# Side-chain recognition at the helical face of a STAS domain

A protein surface that mixes charged and nonpolar groups poses a double problem: a partner must cover the nonpolar atoms while compensating the polar ones for the water they lose. Here such a surface belonged to a STAS domain-containing protein from Streptomyces, and the partner was a helical minibinder of 93 residues.

Target sequence: MTLHQPAGFSVTVEAAEPRTIRLTLQGVLDFESGDEFLDVVGSTLDAHAVEHGPVLRELHMNCAGLRLLDSTGLSALLTLRRRTHPAGITLHLRHRPVQLIRMLALTGTAEYLTARADGTAETVGPGGELADEAESTSS

Starting binder sequence: SRRLRRILRALRAMIRVALRNPGAPEEYREGLRIYLEAAERLARRLEAGREVSEERVYNLAEYVAAFLRRLARELGEEEAERLYRELRRVAGQ

The two are predicted to dock like this:
């Protein structure tokens, strides 16, 4: 199986069990590789659902080999979270390098990205457990 | 698309307003700079005629909006009101 990615980035499927998929990320996650990341992970999730049905609960991503993640790569992670959480799939960002830890803390997204998925989209939003204060839209 | 360009322009303007707010804590300023960089890079791709996922732009806008609401809660009522007034002004451009 060839897992060729744009220069400097790759996603490898390490294990695909009925309720758990384990991936490894390596290289640079930026805008272009972010699109490819989403395509590869999306295809992996689709194939898993065809093979096992919609029973996946956990997606583990080993981030130890992630050498660089920039602000546009962050948008890819946020987009993945928005896709997986409503499907009841919890993301696990394992072995986070220091730069990833800092970026998630500074943007307030660490808890959002790894929040446990209970199968409902409206109980968790960016910045907290509830997206409850939809402020100014009431004016 | 032109719609995405408008969204990114408004988003960048809103983030810059928040960055200029003297009451914003430093950790919020650092997060705002990360978000601004993302929005600027997406805008540059559109200007260069490259494709940009609508989903990624809309999601970025949603996350920035949530982050700005968190900042506003840190600022106290008067300063938050001024921030929202400025944000509405630049978002309407």
């Amino acid at each position: 199986m060839t897992l060729h990615q744009p220069a400097g980035f790759s996603v490898t499927v390490e294990a695909a069990e009925p309720r758990t998929i384990r991936l490894t990320l390596q290289g640079v996650l930026d805008f272009e590789s972010g699109d490819e990341f989403l395509d590869v992970v999306g295809s992996t999730l689709d194939a898993h659902a065809v093979e096992h049905g919609p029973v996946l609960r956990e997606l583990h991503m080993n981030c130890a080999g992630l050498r660089l993640l920039d602000s546009t790569g962050l948008s890819a992670l946020l987009t993945l979270r928005r896709r997986t959480h409503p499907a009841g799939i919890t993301l696990h960002l394992r072995h986070r390098p220091v730069q990833l830890i800092r970026m998630l803390a500074l943007t307030g997204t660490a808890e959002y990205l790894t929040a446990r998925a209970d199968g409902t989209a409206e109980t968790v939003g960016p910045g907290g457990e509830l997206a409850d204060e939809a402020e100014s839209t009431s004016s | 698309s032109r719609r995405l360009r408008r969204i990114l322009r408004a988003l960048r303007a809103m983030i810059r307003v928040a960055l200029r707010n003297p009451g914003a804590p430093e950790e919020y300023r650092e997060g705002l700079r990360i978000y601004l960089e993302a929005a600027e890079r997406l805008a540059r791709r559109l200007e260069a005629g490259r494709e940009v996922s609508e989903e990624r732009v809309y999601n970025l806008a949603e996350y920035v909006a949530a982050f700005l609401r968190r900042l506003a809660r840190e600022l106290g009522e008067e300063e938050a009101e001024r921030l929202y007034r400025e944000l509405r002004r630049v978002a309407g451009q």

All structures and binding changes were computed by a predictive model rather than measured. The binder met the target mainly through its second and third helices. Each candidate carried one or two binder substitutions and was ranked against the best design so far, from which it was made.

## 1. R41K + N59V

The binder was altered by R41K + N59V. R41 had formed a salt bridge with target D70 and touched T72, while N59 had hydrogen-bonded to target T79 and R82. The predicted grip was greatly tightened, and both substitutions were carried forward.

K41 kept the arginine's contacts, V59 lay against target L78, T79 and R82, and binder Y63 reached target T109. Better nonpolar packing at position 59 was a plausible cause, although neither substitution was tested alone.

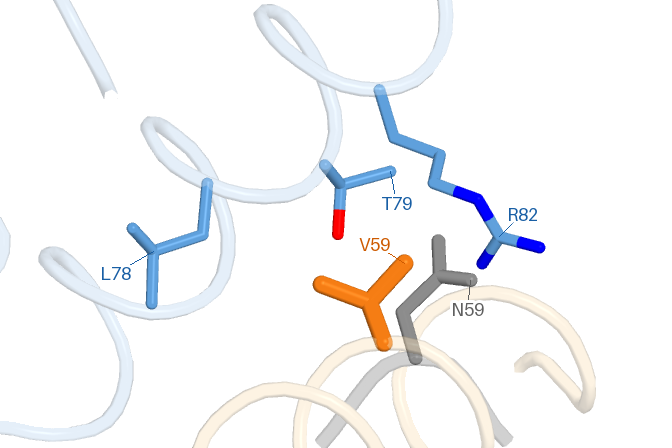
N59V beside target L78, T79 and R82, with the old side chain gray, the new one orange and target residues blue. Here and below, any dashes link polar atoms that lie close in one sampled model; the text goes by what most predictions agree on, which may be fewer bonds.

## 2. I34F

I34F enlarged a residue that had rested against target S71, M103, L106 and T107. The model indicated impaired binding, and I34 was retained.

The phenylalanine reached target D70 and L74 but lost L106. A flat ring probably fitted this surface less well than a branched aliphatic chain.

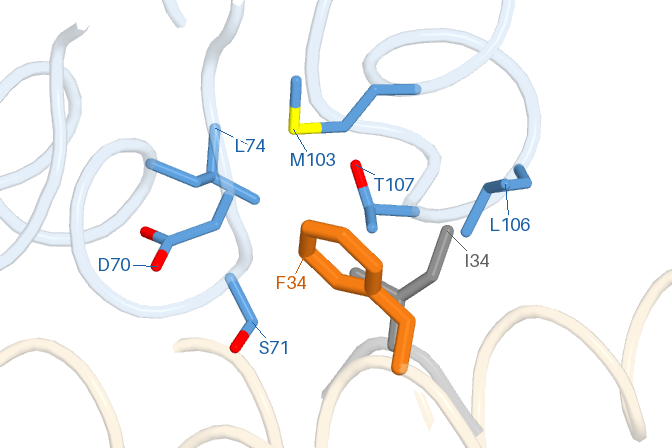
I34F with target D70, S71, L74, M103, L106 and T107.

## 3. I34T + R45L

Here I34T + R45L was examined, replacing the same isoleucine and an arginine that had touched target F31 and paired with E32. Predicted binding was sharply diminished, and the candidate was set aside.

The binder could not be placed reliably, so no contacts were available to explain the result or apportion it between the substitutions.

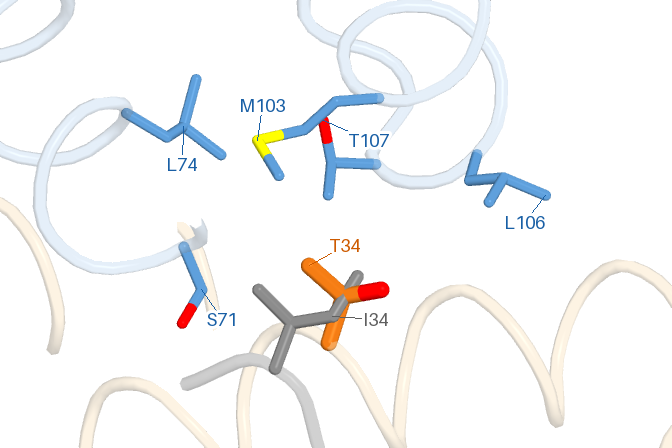
I34T with target S71, L74, M103, L106 and T107.

## 4. Y35F + R45E

Y35F + R45E removed the hydroxyl that had bonded to the backbone of target T107 and reversed the charge facing target E32. The modelled grip was greatly loosened, and neither change was kept.

F35 still touched target T107, and E45 target F31, but the hydrogen bond vanished, as did the salt bridges from binder positions 45 and 50 to E32. Repulsion between carboxylates may have contributed.

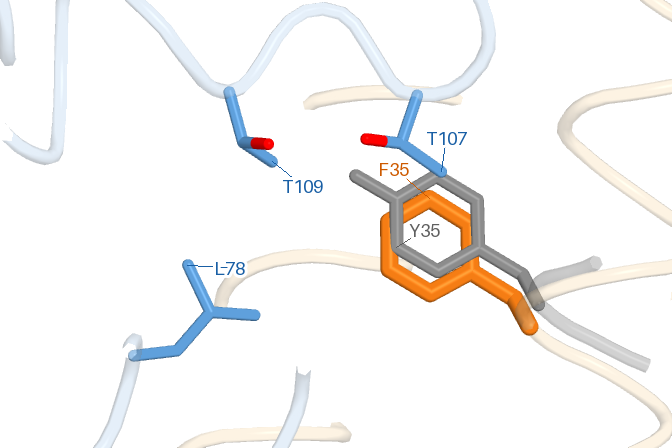
Y35F with target L78, T107 and T109.

## 5. R56K

R56K replaced an arginine that had paired with target D35, hydrogen-bonded to S75 and the backbones of F31 and T72, and contacted F31, L38, A76 and T79. The model returned impaired binding, so R56 stayed.

Lysine preserved only the salt bridge, although binder R70 gained contact with target G108. Charge alone seemed insufficient, since an ammonium group cannot reproduce the broad, planar array of donors in a guanidinium group.

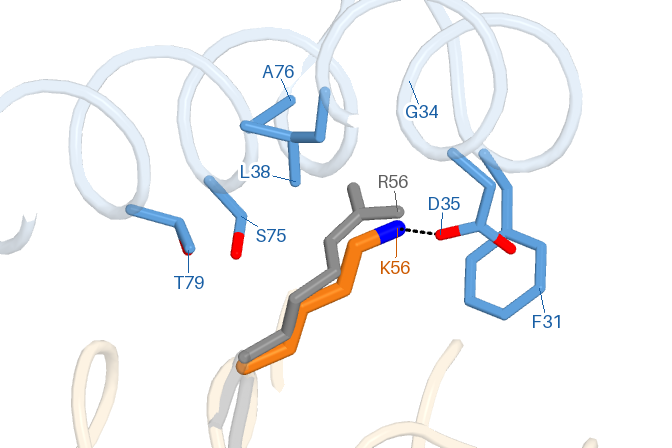
R56K with target F31, G34, D35, L38, S75, A76 and T79.

## 6. R6Y + K41T

This candidate combined R6Y + K41T. R6, on the first helix, had no persistent target contact, whereas K41 had paired with target D70 and touched T72. Predicted binding was essentially unaffected, and the best design so far stood.

Y6 likewise found no lasting partner. T41 kept the T72 contact without the salt bridge, and binder R56 lost contact with target T79. The bridge to D70 apparently added little.

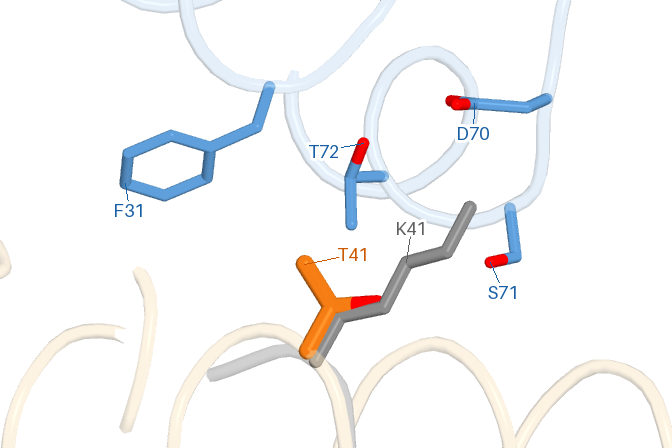
K41T with target F31, D70, S71 and T72.

## 7. Y35W + A65L

The binder was altered by Y35W + A65L. Y35 had leaned on target T107 and bonded to its backbone, while A65 had made no regular contact. The predicted grip was tightened, and both substitutions were adopted.

W35 gave up the hydrogen bond but spanned target L78, T107 and T109, and L65 reached target L130. Binder R45 and V52 added packing against target E32 and F31, respectively. Wider nonpolar coverage probably helped, through either substitution or both.

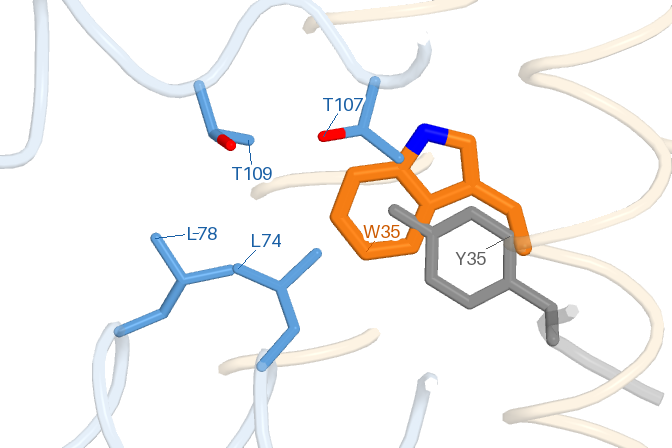
Y35W with target L74, L78, T107 and T109.

## 8. R45L + F67L

R45L + F67L changed the arginine beside target F31 and E32 and the ring resting on target T107. The model predicted severely impaired binding, and the pair was dropped.

L45 touched F31 but could form no salt bridge, and L67 only grazed T107. Binder W35 traded target T109 for L74, and binder R70 lost a backbone hydrogen bond to target G108. Both lost charge and lost bulk could have mattered.

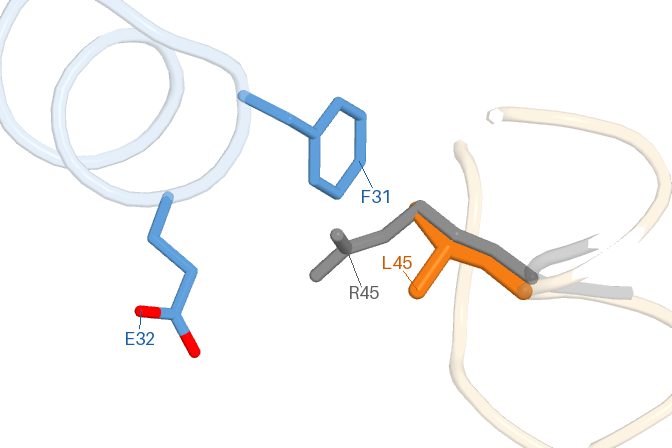
R45L with target F31 and E32.

## 9. R50K + R56K

Here R50K + R56K was examined. R50, in a binder loop, had paired with target E32, and R56 had held a network including target D35, T72 and S75. Computed binding was greatly diminished, so both arginines remained.

K50 had no stable partner, K56 kept only D35, and binder R45 and V52 lost some packing. The setback exceeded that of R56K alone, suggesting that arginine's reach also mattered at position 50, though the parent designs differed.

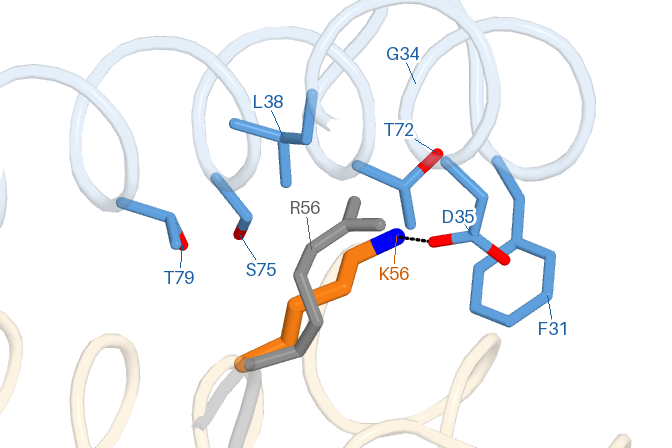
R56K with target F31, G34, D35, L38, T72, S75 and T79.

## 10. E55H

E55H replaced a glutamate that had lain against target T79 and R83 and formed a salt bridge with the latter. The predicted grip was much looser, and E55 was retained.

Histidine touched only T79. Binder R56 lost its bond to target S75, and binder E37 sat near the similarly charged target D70. A largely neutral ring presumably could not replace the carboxylate as a partner for R83.

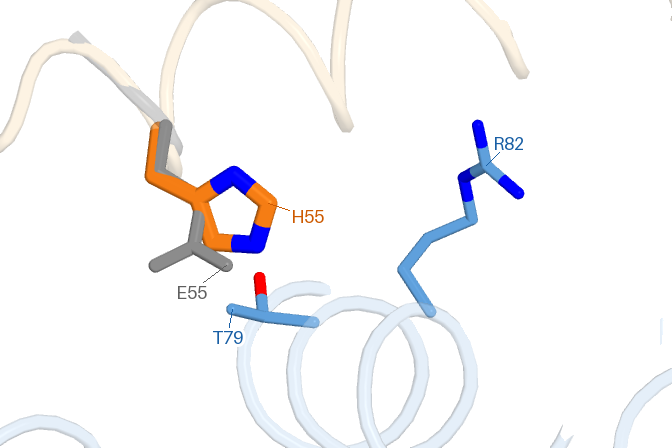
E55H with target T79 and R82, the old binder superimposed on the new pose.

## 11. L42F

L42F enlarged a leucine that had contacted target F31. The model indicated improved binding, and this became the best design so far.

F42 met the same residue, now ring against ring. Binder R56 exchanged packing against target F31 and A76 for contact with G34 and a hydrogen bond to the F31 backbone, while binder R45 lost packing against target E32 but kept its salt bridge. The aromatic pairing, or the adjustment around it, probably explained the gain.

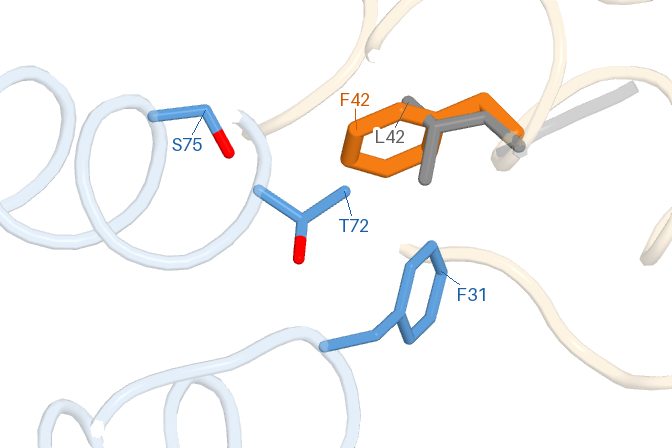
L42F with target F31, T72 and S75.

## 12. E62R

This candidate carried E62R, reversing a charge that had paired with target R82. Predicted binding was diminished, and E62 stayed.

R62 lay near the positive R82 while bonding to the backbone of target A134 and pairing with E135. Other contacts appeared, including a bridge from binder R73 to target E133, but binder R69 and R70 lost their bonds to the target backbone. The additions apparently did not repay these losses and the repulsion.

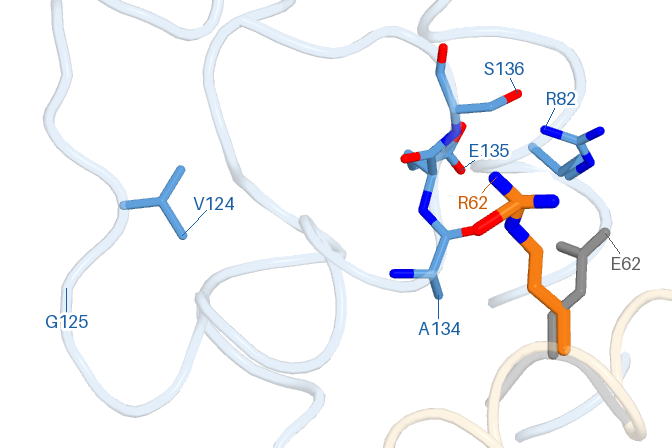
E62R with target R82, V124, G125, A134, E135 and S136.

## 13. G31E + Y63D

The binder was altered by G31E + Y63D. G31 had only brushed target L106 and T107, whereas Y63 had covered target L78 and Y112. The modelled grip was greatly loosened, and the candidate was discarded.

The binder shifted. Its E31 touched T107, and D63 kept L78 and paired with target R82 but lost Y112. Placing carboxylates against largely nonpolar surface was probably costly, though their effects could not be separated.

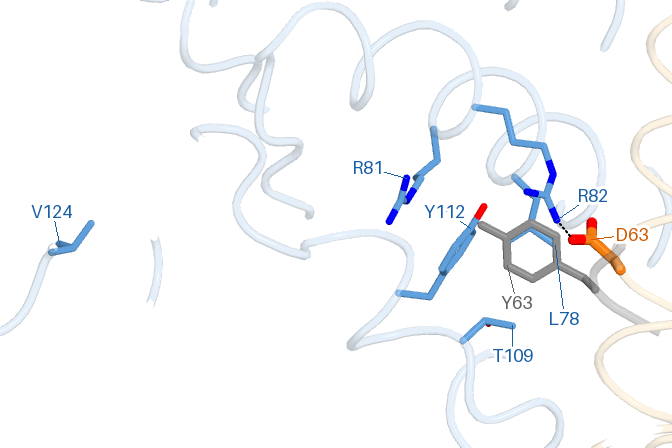
Y63D with target L78, R81, R82, T109, Y112 and V124.

## 14. R56E + E62M

R56E + E62M replaced the arginine networked around target D35 and the glutamate paired with target R82. The model returned impaired binding, and neither was adopted.

E56 touched target L38 and T79 but lacked the hydrogen bonds and faced D35 with a like charge. M62 merely rested against R82. New packing by binder E37, K41 and F42 may have cushioned the loss of both salt bridges.

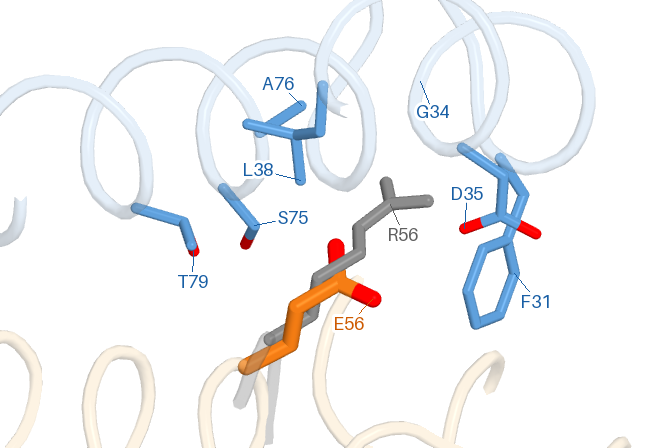
R56E with target F31, G34, D35, L38, S75, A76 and T79.

## 15. E30K

Here E30K was examined, at a residue that had touched target L106. Predicted binding was about the same, and E30 was left in place.

Lysine kept that contact despite lying near the positive target R102, while binder R69 lost its bond to target P126. The L106 contact probably relied on the methylene groups that both side chains offer.

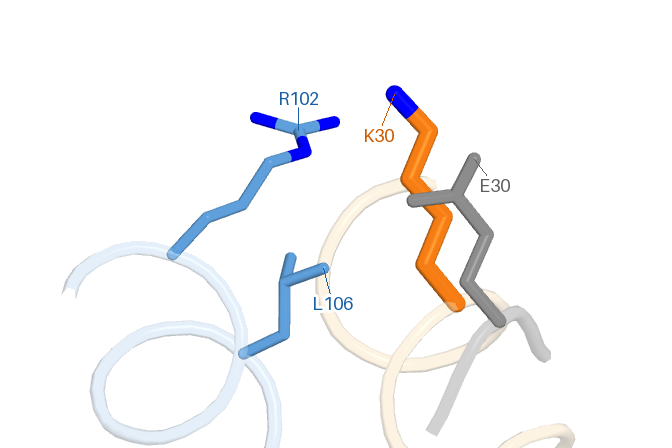
E30K with target R102 and L106.

## 16. R45E

R45E, now alone, changed the arginine that had touched target F31 and paired with E32. The predicted grip was far looser, so R45 was kept.

The binder moved, leaving E45 without a steady partner and breaking the links from binder E37 and K41 to target S71 and D70. The charge reversal near E32 thus seemed sufficient to unsettle the second helix's placement.

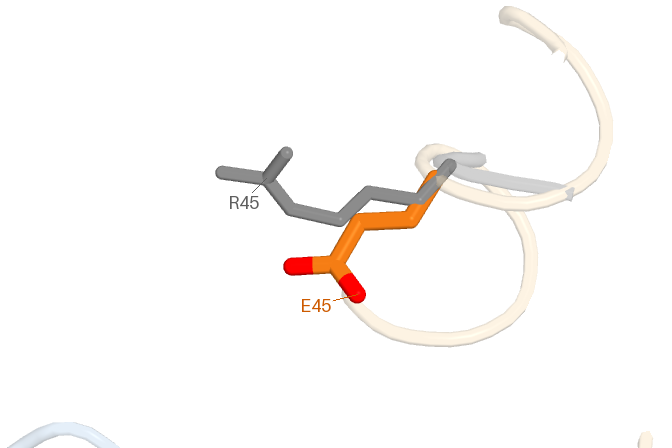
R45E, the old binder superimposed on the new pose, with no target residue near enough to draw.

## 17. G31Y + E55Y

G31Y + E55Y replaced the glycine skirting target L106 and T107 and the glutamate beside target T79 and R83. The model predicted severely impaired binding, and both were rejected.

Y31 contacted L106 and T107, but Y55 kept only T79, and the binder shifted, its F67 leaving T107. The lost R83 salt bridge echoed E55H, although bulk at position 31 may also have contributed.

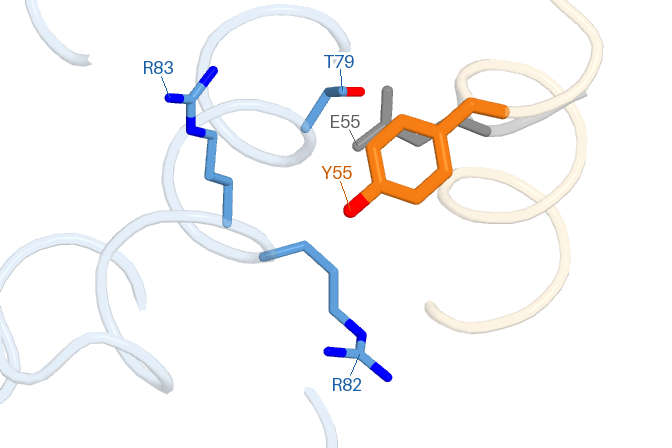
E55Y with target T79, R82 and R83.

## 18. V59Q

This candidate carried V59Q, where valine had nestled among target L78, T79 and R82. Computed binding was greatly diminished, and V59 was retained.

Glutamine lost T79 and hydrogen-bonded to target S75, while binder R56 lost its bonds to S75 and the target F31 backbone. The amide may have competed with that arginine. As in candidate 1, the design with valine here outranked the one with an amide.

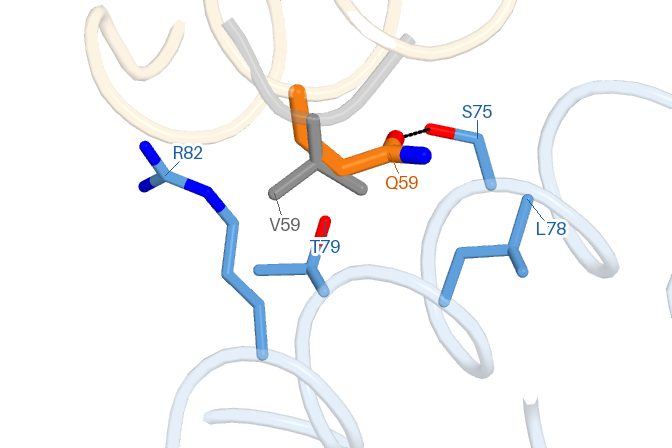
V59Q with target S75, L78, T79 and R82.

## What the target asked of a binder

The best design overall was candidate 11, carrying Y35W + R41K + L42F + N59V + A65L. It was predicted to bind far better than the start, with a confidently modelled interface.

Final binder sequence: SRRLRRILRALRAMIRVALRNPGAPEEYREGLRIWLEAAEKFARRLEAGREVSEERVYVLAEYVLAFLRRLARELGEEEAERLYRELRRVAGQ

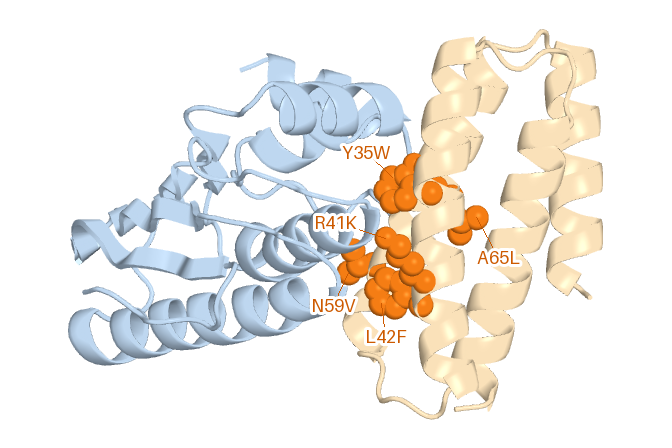
The final complex, with the target pale blue, the binder pale orange and side chains that differ from the start as orange spheres.

The predictions favored nonpolar side chains of particular shapes: binder I34 against target L106 and T107, an aromatic F42 against target F31, and a compact V59 against target L78 and T79. Large rings at binder positions 35, 63 and 67 covered the target surface around L78, T107 and Y112, although these were varied only in paired substitutions.

They also favored complementary charges: binder R45 and probably R50 facing target E32, binder E55 and E62 facing target R83 and R82, and specifically arginine at position 56, joining target D35, S75 and nearby backbone. Binder positions 6, 30 and 41 tolerated the changes tried.

The predictions argued against removing or reversing the favored charges, exchanging R56 for lysine, and placing phenylalanine at 34 or an amide at 59. Less certainly, they disfavored enlarging binder G31. Extra contacts gave no predicted benefit when they came at the expense of the favored charge pairs.